Fitting a nanobody to a peptidase A2 domain

How does a binder hold on to a surface where aromatic rings lie among lysines and arginines? The rings invite nonpolar packing, but charged groups and exposed backbone are costly to bury without polar partners. That was the problem at this site on a peptidase A2 domain-containing protein from candidate division MSBL1.

The target sequence: MDYDKDYFSKKPAPFLEVEISDPKSIQTTSEDAILDSGSFISTIPPHIAEELPLTIRGNPIPIYGELKETVYVCLSFLEFSFYKRIALWKLPKGHAVIGRDILNELKVVLDGKNFNFEIIDC

The starting nanobody: QVKLEESGGGLVQAGGSLRLSCAASGSVSAIDYTGWFRQAPGKEREFVADILFDDDRTYYADSVKGRFTIYRDNYKNTVYLQMNSLKPEDTAVYYCNAFSEKLNGLYWGQGTQVTVSS

Backbone model:
């Protein structure tokens, strides 16, 4: 899988498209997500929660000193599906984040020299 | 590894009341929330109510607000739906569900029939 070569200051980063749904619905939407081992939790832009809509909200959690709303979702990509409570976070580029809550369930090989990555089922 | 068993459905006159039960077994400590959906003949399954186990926060469909109450009993691992002021349009099969992040899944019961006669 190739990195996104146009991400911030042209420092390529590992992106893939994820499908997001309310766990009780077959309706899905797609968003580009960065693989970010520096994030303890996965996130989606808040507008996604309104578009689906996502009906079940969890308690807010603090992220860098700000309270962020949470939602219960099904996240799918490749052959994987994850039922998670994730945060709503508006980032400048409007992308989603796959954090350690998901990454710690996978084996990921980052090949930054070739700007590609591989996700291996554990 | 969560099994859900609904009960409490039946025939009731309009204006009457019923209480549905959703008993959970198996990995019940892994459940994050439980809720109810219903499906009338020829219609899509629709949301009724949810309860979050973290703080007992509840969510209701507009069509049932003020008439239905969802609550739980942790000793019995059971979630209840108290249905008051029932109307013929409440006639449906009612399904409970349970979401678990830890088990990576959404679990459904088999459903219980509620019939409201005029």
């Amino acid at each position: 899988m190739d990195y996104d070569k146009d991400y911030f200051s042209k420092k390529p980063a590992p992106f893939l498209e994820v499908e997001i749904s309310d766990p009780k619905s077959i309706q899905t939407t797609s968003e580009d997500a960065i693989l970010d081992s520096g994030s303890f939790i996965s996130t989606i832009p808040p507008h996604i929660a309104e578009e689906l809509p996502l009906t079940i909200r969890g308690n807010p959690i603090p992220i860098y000193g700000e309270l962020k709303e949470t939602v219960y979702v099904c996240l799918s990509f490749l052959e994987f599906s994850f039922y998670k409570r994730i945060a709503l976070w508006k980032l400048p580029k409007g992308h989603a984040v796959i954090g350690r809550d998901i990454l710690n369930e996978l084996k990921v090989v980052l090949d930054g020299k070739n700007f590609n990555f591989e996700i291996i089922d554990c | 590894q969560v099994k859900l068993e609904e009960s409490g459905g039946g025939l009731v006159q309009a204006g009457g009341s019923l209480r549905l039960s959703c008993a959970a077994s198996g990995s019940v400590s892994a459940i994050d929330y439980t809720g109810w959906f219903r499906q009338a003949p020829g219609k899509e399954r629709e949301f009724v109510a949810d309860i979050l186990f973290d703080d007992d926060r509840t969510y209701y469909a507009d069509s049932v607000k003020g008439r239905f109450t969802i609550y739980r009993d942790n000793y019995k691992n059971t979630v209840y739906l108290q249905m008051n002021s029932l109307k013929p349009e409440d006639t449906a099969v009612y399904y409970c569900n349970a979401f678990s992040e830890k088990l990576n899944g959404l679990y459904w019961g088999q459903g219980t029939q509620v019939t409201v006669s005029s």

All the complexes were modeled, and every binding outcome is a prediction drawn from those models. Nanobody residues are numbered sequentially, not by an antibody scheme, and every mutation belongs to the binder.

The first design carried Y33V, in CDR1, and it ranked far lower than the start. The tyrosine had rested against the target's Y72, and with valine no reliable complex emerged. A short, branched side chain may have been unable to reach that ring.

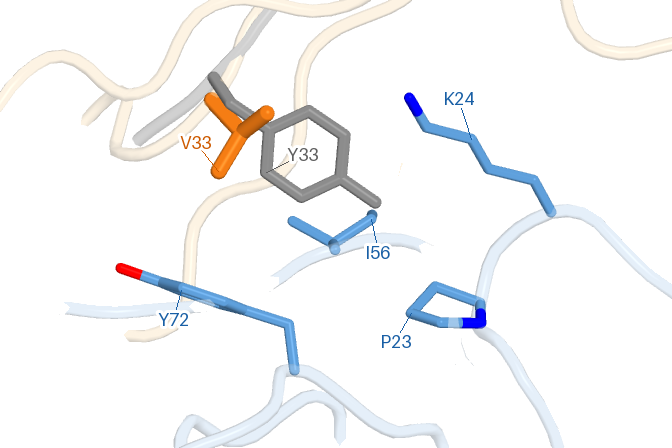
Y33V beside target P23, K24, I56 and Y72, with the old side chain gray, the new one orange and the target's residues blue. Dashes in these pictures mark polar contacts in a single prediction; the text counts only contacts that most of the models share.

Next came D55N and R57H in CDR2, with N97Y in CDR3. Computed binding went down sharply. The binder's R57 had hydrogen-bonded to target N59, while D55 only grazed that residue and N97 grazed target K24. The variant had no dependable pose, so the blame could not be divided.

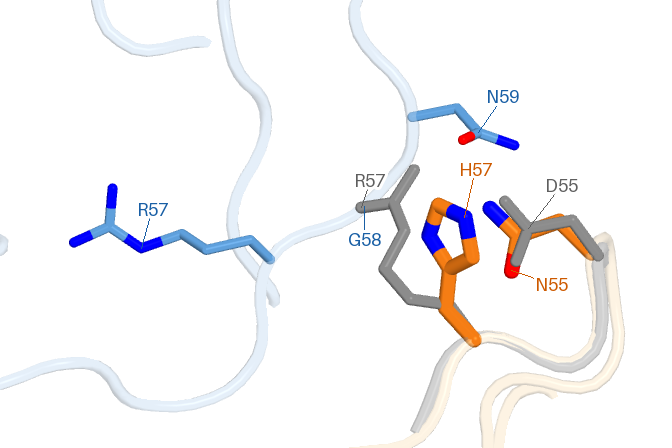
R57H and D55N near target R57, G58 and N59, with the variant laid onto the earlier design's pose.

With D54F, in CDR2, the ranking stayed about level. The aspartate had no steady partner, whereas phenylalanine lay against target N59, and binder D32 met target Y72. However, binder R57 lost its hydrogen bond to N59 and binder Y59 left target R57, so gains and losses may have canceled.

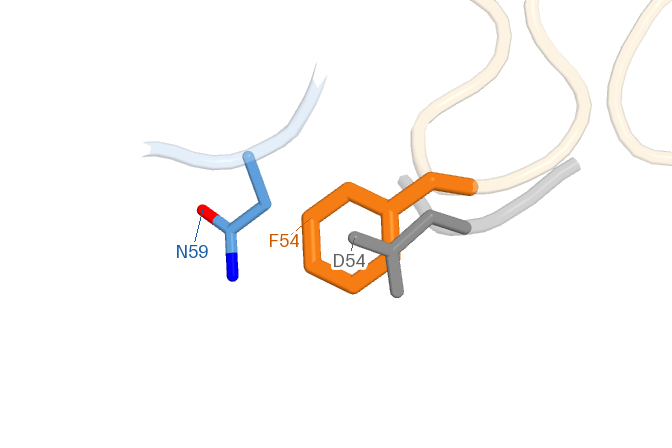
D54F next to target N59.

R57H by itself left computed binding essentially unchanged. Histidine gave up the hydrogen bond to target N59 and found no lasting replacement, though binder Y59 gained contact with target T55. That bond seemed dispensable, and R57H alone did not account for the earlier triple mutant.

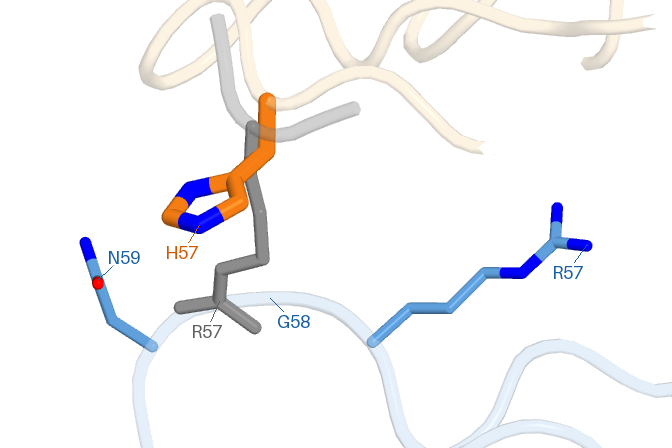
R57H with target R57, G58 and N59.

The design with F99L, in CDR3, was inferior by the score. Phenylalanine had nestled among target P23, Y72, Y83 and K84, and leucine reached all but K84. Binder L106 also lost target K24, although binder F47 picked it up and D32 met target Y72. The broad, flat ring probably filled this space more fully.

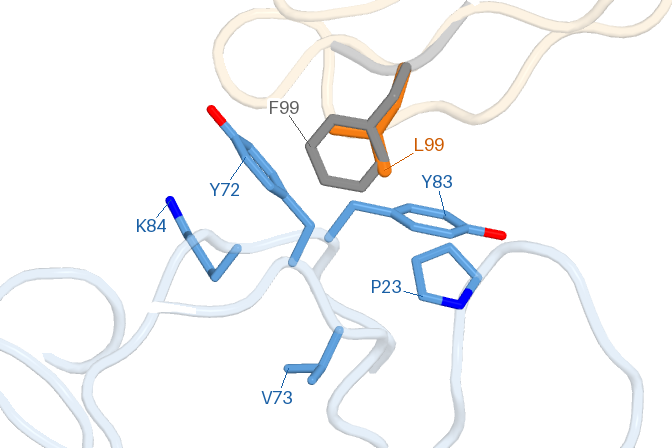
F99L among target P23, Y72, V73, Y83 and K84.

Y59L, in CDR2, ranked higher and became the best design so far. Tyrosine had leaned on target R57, while leucine settled against target T55, perhaps a better match for a compact nonpolar group. The gain came even though binder E101 now lay near a like charge, target D101.

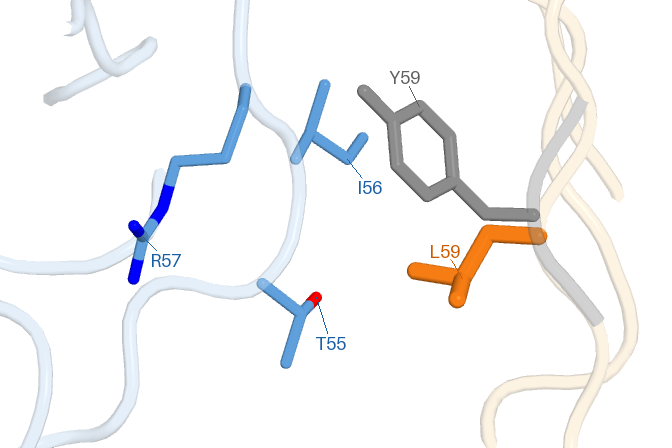
Y59L alongside target T55, I56 and R57.

On that background, Y33I, L52F and R57L together sent computed binding steeply down. Binder Y33 had been touching target K24, I56 and Y72, binder L52 had also pressed on Y72, and binder R57 had hydrogen-bonded to target N59 and the backbone of target R57. No convincing pose remained. Reshaping both partners of Y72 while removing a polar anchor may have been too much.

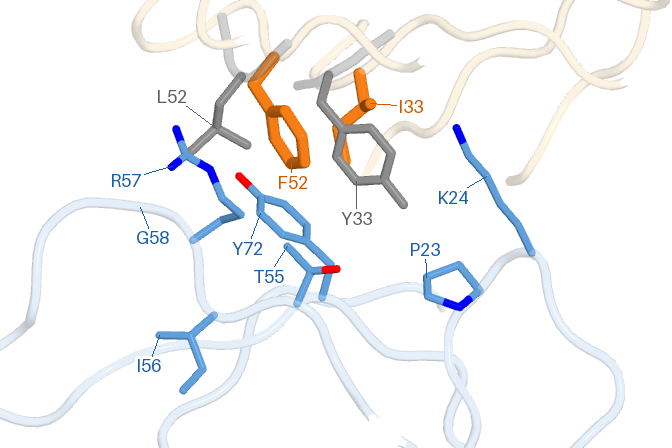
L52F and Y33I near target K24, I56, R57 and Y72.

A design combining Y33W, N97W and N104M also ranked far below the best design so far. It enlarged binder Y33, put bulk where N97 had only brushed target K24, and removed the CDR3 amide that hydrogen-bonded to the backbone of target S81 and Y83. The complex could not be modeled with confidence, and either crowding or the lost bonds might explain why.

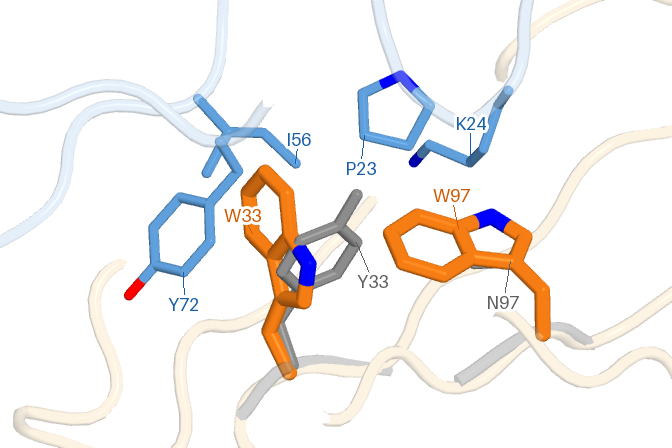
Y33W and N97W near target P23, K24, I56 and Y72, with the variant superimposed on the earlier design's pose.

L52W, in CDR2, proved far inferior by the score. Leucine had fitted against target Y72, and tryptophan yielded no trustworthy arrangement. Since the design containing L52F had also fallen, I infer that there was little room here for an aromatic ring.

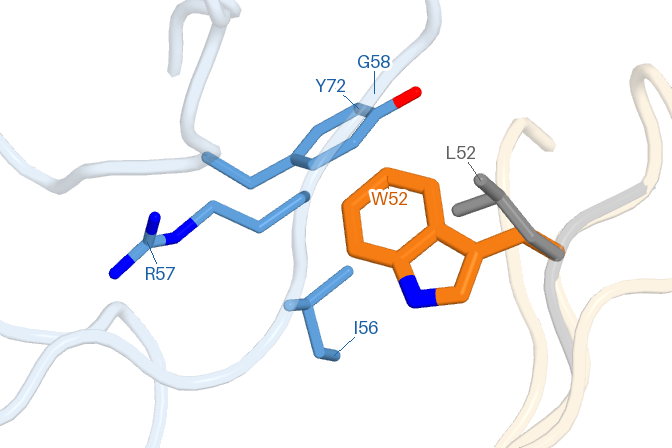
L52W near target I56, R57, G58 and Y72, with the variant placed on the earlier design's pose.

When N104W was tried, computed binding dropped a long way. Asparagine had lain against target F82 while bonding to the backbone of S81 and Y83, and the mutant had no settled pose. A small amide can both donate and accept hydrogen bonds along a strand, a pattern that neither tryptophan nor the earlier methionine was likely to reproduce.

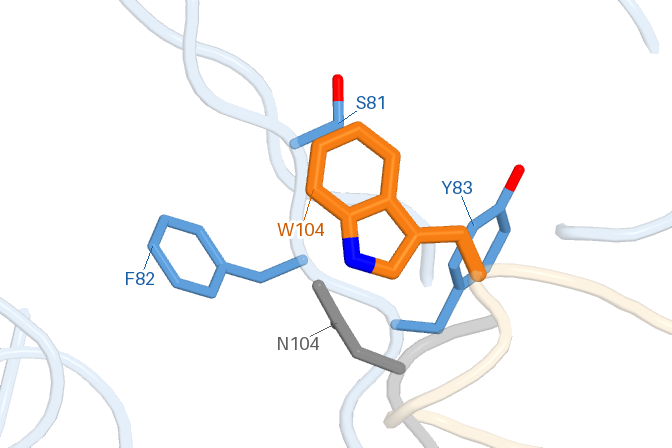
N104W beside target S81, F82 and Y83.

F99E ranked much lower too. It replaced the ring among target P23, Y72, Y83 and K84 with a carboxylate, and no reliable complex formed. Any attraction to the lysine was presumably outweighed by lost packing and the cost of burying a charge.

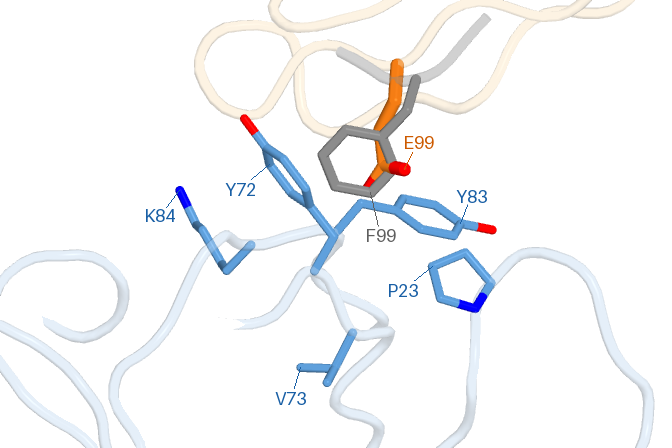
F99E among target P23, Y72, V73, Y83 and K84.

The next design combined R57E in CDR2 with E101D and L106I in CDR3. Computed binding went up, making it the best design so far. At binder position 57, arginine had faced the target's own R57. Glutamate formed a salt bridge with it and a backbone hydrogen bond, while giving up target N59.

At binder position 101, the shorter aspartate kept the packing on target K84 and the bond to the R85 backbone, added a salt bridge and a backbone hydrogen bond with K84, and no longer sat close to target D101. Binder I106 held target Y83 but let go of P23 and K24, and binder F47 took up K24. Better charge pairing was a plausible explanation, though no mutation was tested alone.

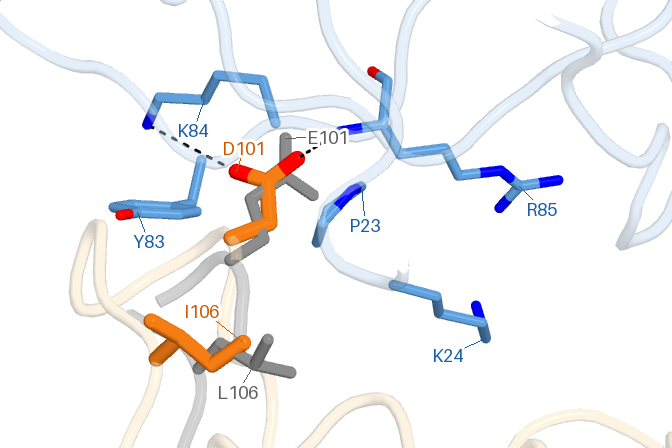
E101D and L106I with target P23, K24, Y83, K84 and R85.

F99W, made on this new background, was much inferior by the score. Where phenylalanine had sat among target P23, Y72, Y83 and K84, tryptophan gave no credible pose. Aromatic character was apparently not enough, since leucine seemed too small here and tryptophan too large.

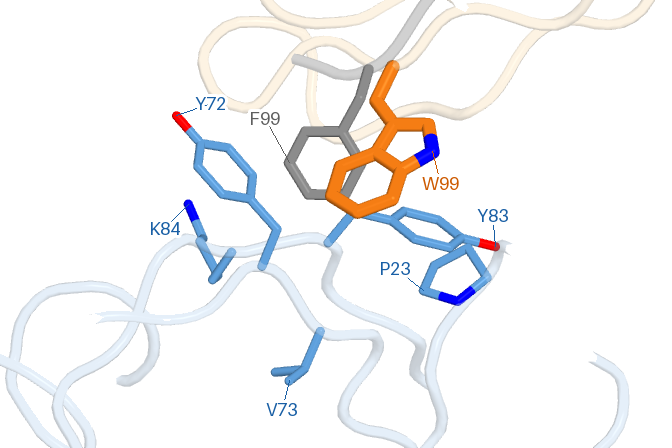
F99W among target P23, Y72, V73, Y83 and K84.

Pairing T58E in CDR2 with F99E brought a large fall in computed binding. Binder T58 had only skimmed target R57, while F99 had filled its usual niche, and the variant could not be placed reliably. F99E had already done as much by itself, so this said little about T58E.

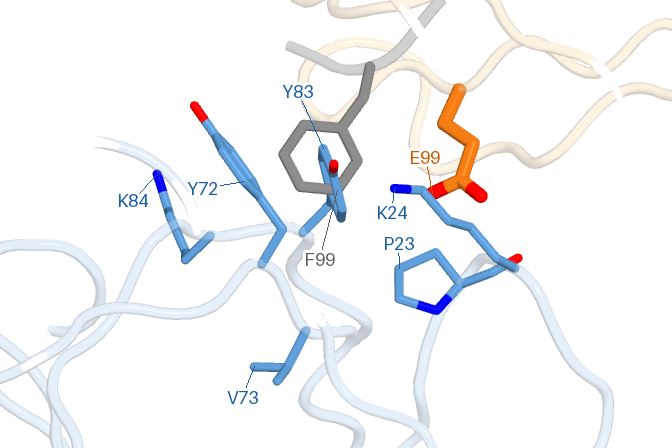
F99E near target P23, K24, Y72, V73, Y83 and K84.

D55N, now alone, ranked higher and was carried forward. Aspartate had grazed target G58, and asparagine lightly touched both G58 and N59, while binder E57 gained a hydrogen bond to the G58 backbone. Removing a negative charge near E57 may have helped the loop settle. The result also cast suspicion on N97Y in the early triple mutant, though the background had changed.

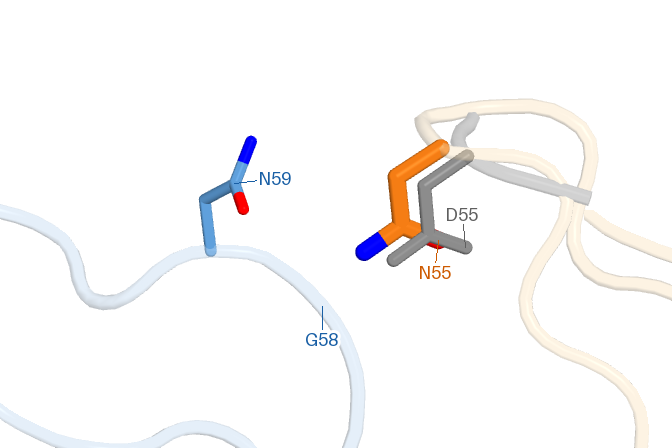
D55N beside target G58 and N59.

With Y33L and D54E added, the design was superior by the score to the best design so far. Leucine preserved tyrosine's packing on target Y72, perhaps by reaching further than valine and branching further from the backbone than isoleucine. Binder D54 had by then formed a salt bridge with target R85. The longer glutamate kept it, lay against target N59, and hydrogen-bonded to that residue's side chain and backbone. Elsewhere, binder L59 gained target K24, while binder D50 lost its salt bridge to that lysine. The two mutations were not separated, so neither could claim the gain.

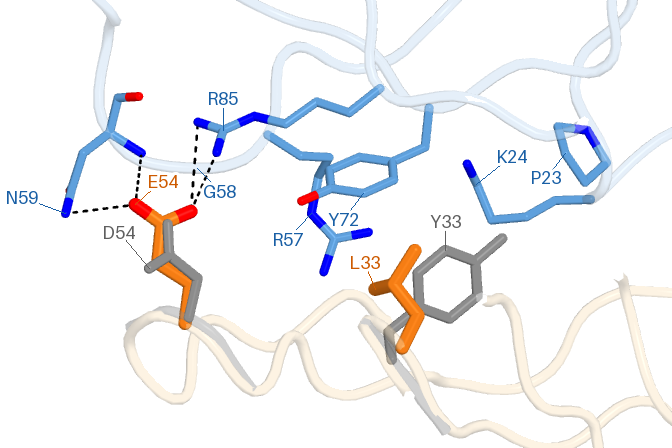
D54E and Y33L with target K24, R57, G58, N59, Y72 and R85.

That design was the overall best, ranking far above the start with a confidently modeled interface. It carried Y33L, D54E, D55N, R57E, Y59L, E101D and L106I.

Its sequence: QVKLEESGGGLVQAGGSLRLSCAASGSVSAIDLTGWFRQAPGKEREFVADILFENDETLYADSVKGRFTIYRDNYKNTVYLQMNSLKPEDTAVYYCNAFSDKLNGIYWGQGTQVTVSS

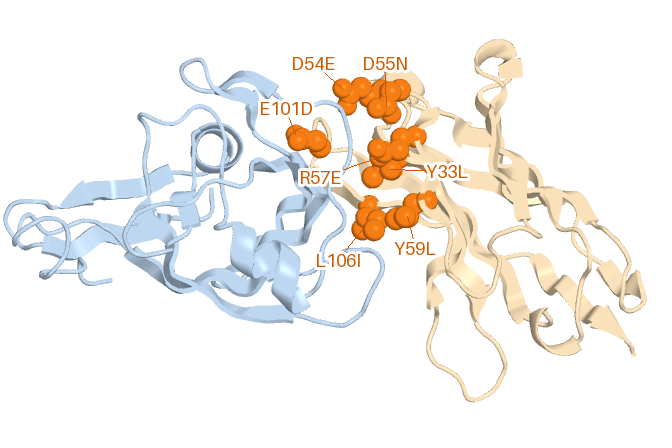
The final complex, with the target pale blue, the binder pale orange and the side chains that differ from the start as orange spheres.

So what does this target want? The predictions favor a closely fitted nonpolar center: phenylalanine at binder position 99, against target P23, Y72, Y83 and K84, and leucine at 52, with leucine or tyrosine at 33, against target Y72. They favor leucine at binder 59 near target T55, and asparagine at binder 104 to bond with the backbone of target S81 and Y83.

Around that center, the highest-ranked designs offered acidic side chains to the target's positive charges: binder E54 to R85, binder E57 to R57 and binder D101 to K84, with a neutral asparagine at binder 55. The predictions argue against valine at binder 33, tryptophan at 52, 99 or 104, and a charge or a smaller side chain at 99. Large rings at 97 also look risky, although they were only tried alongside other mutations.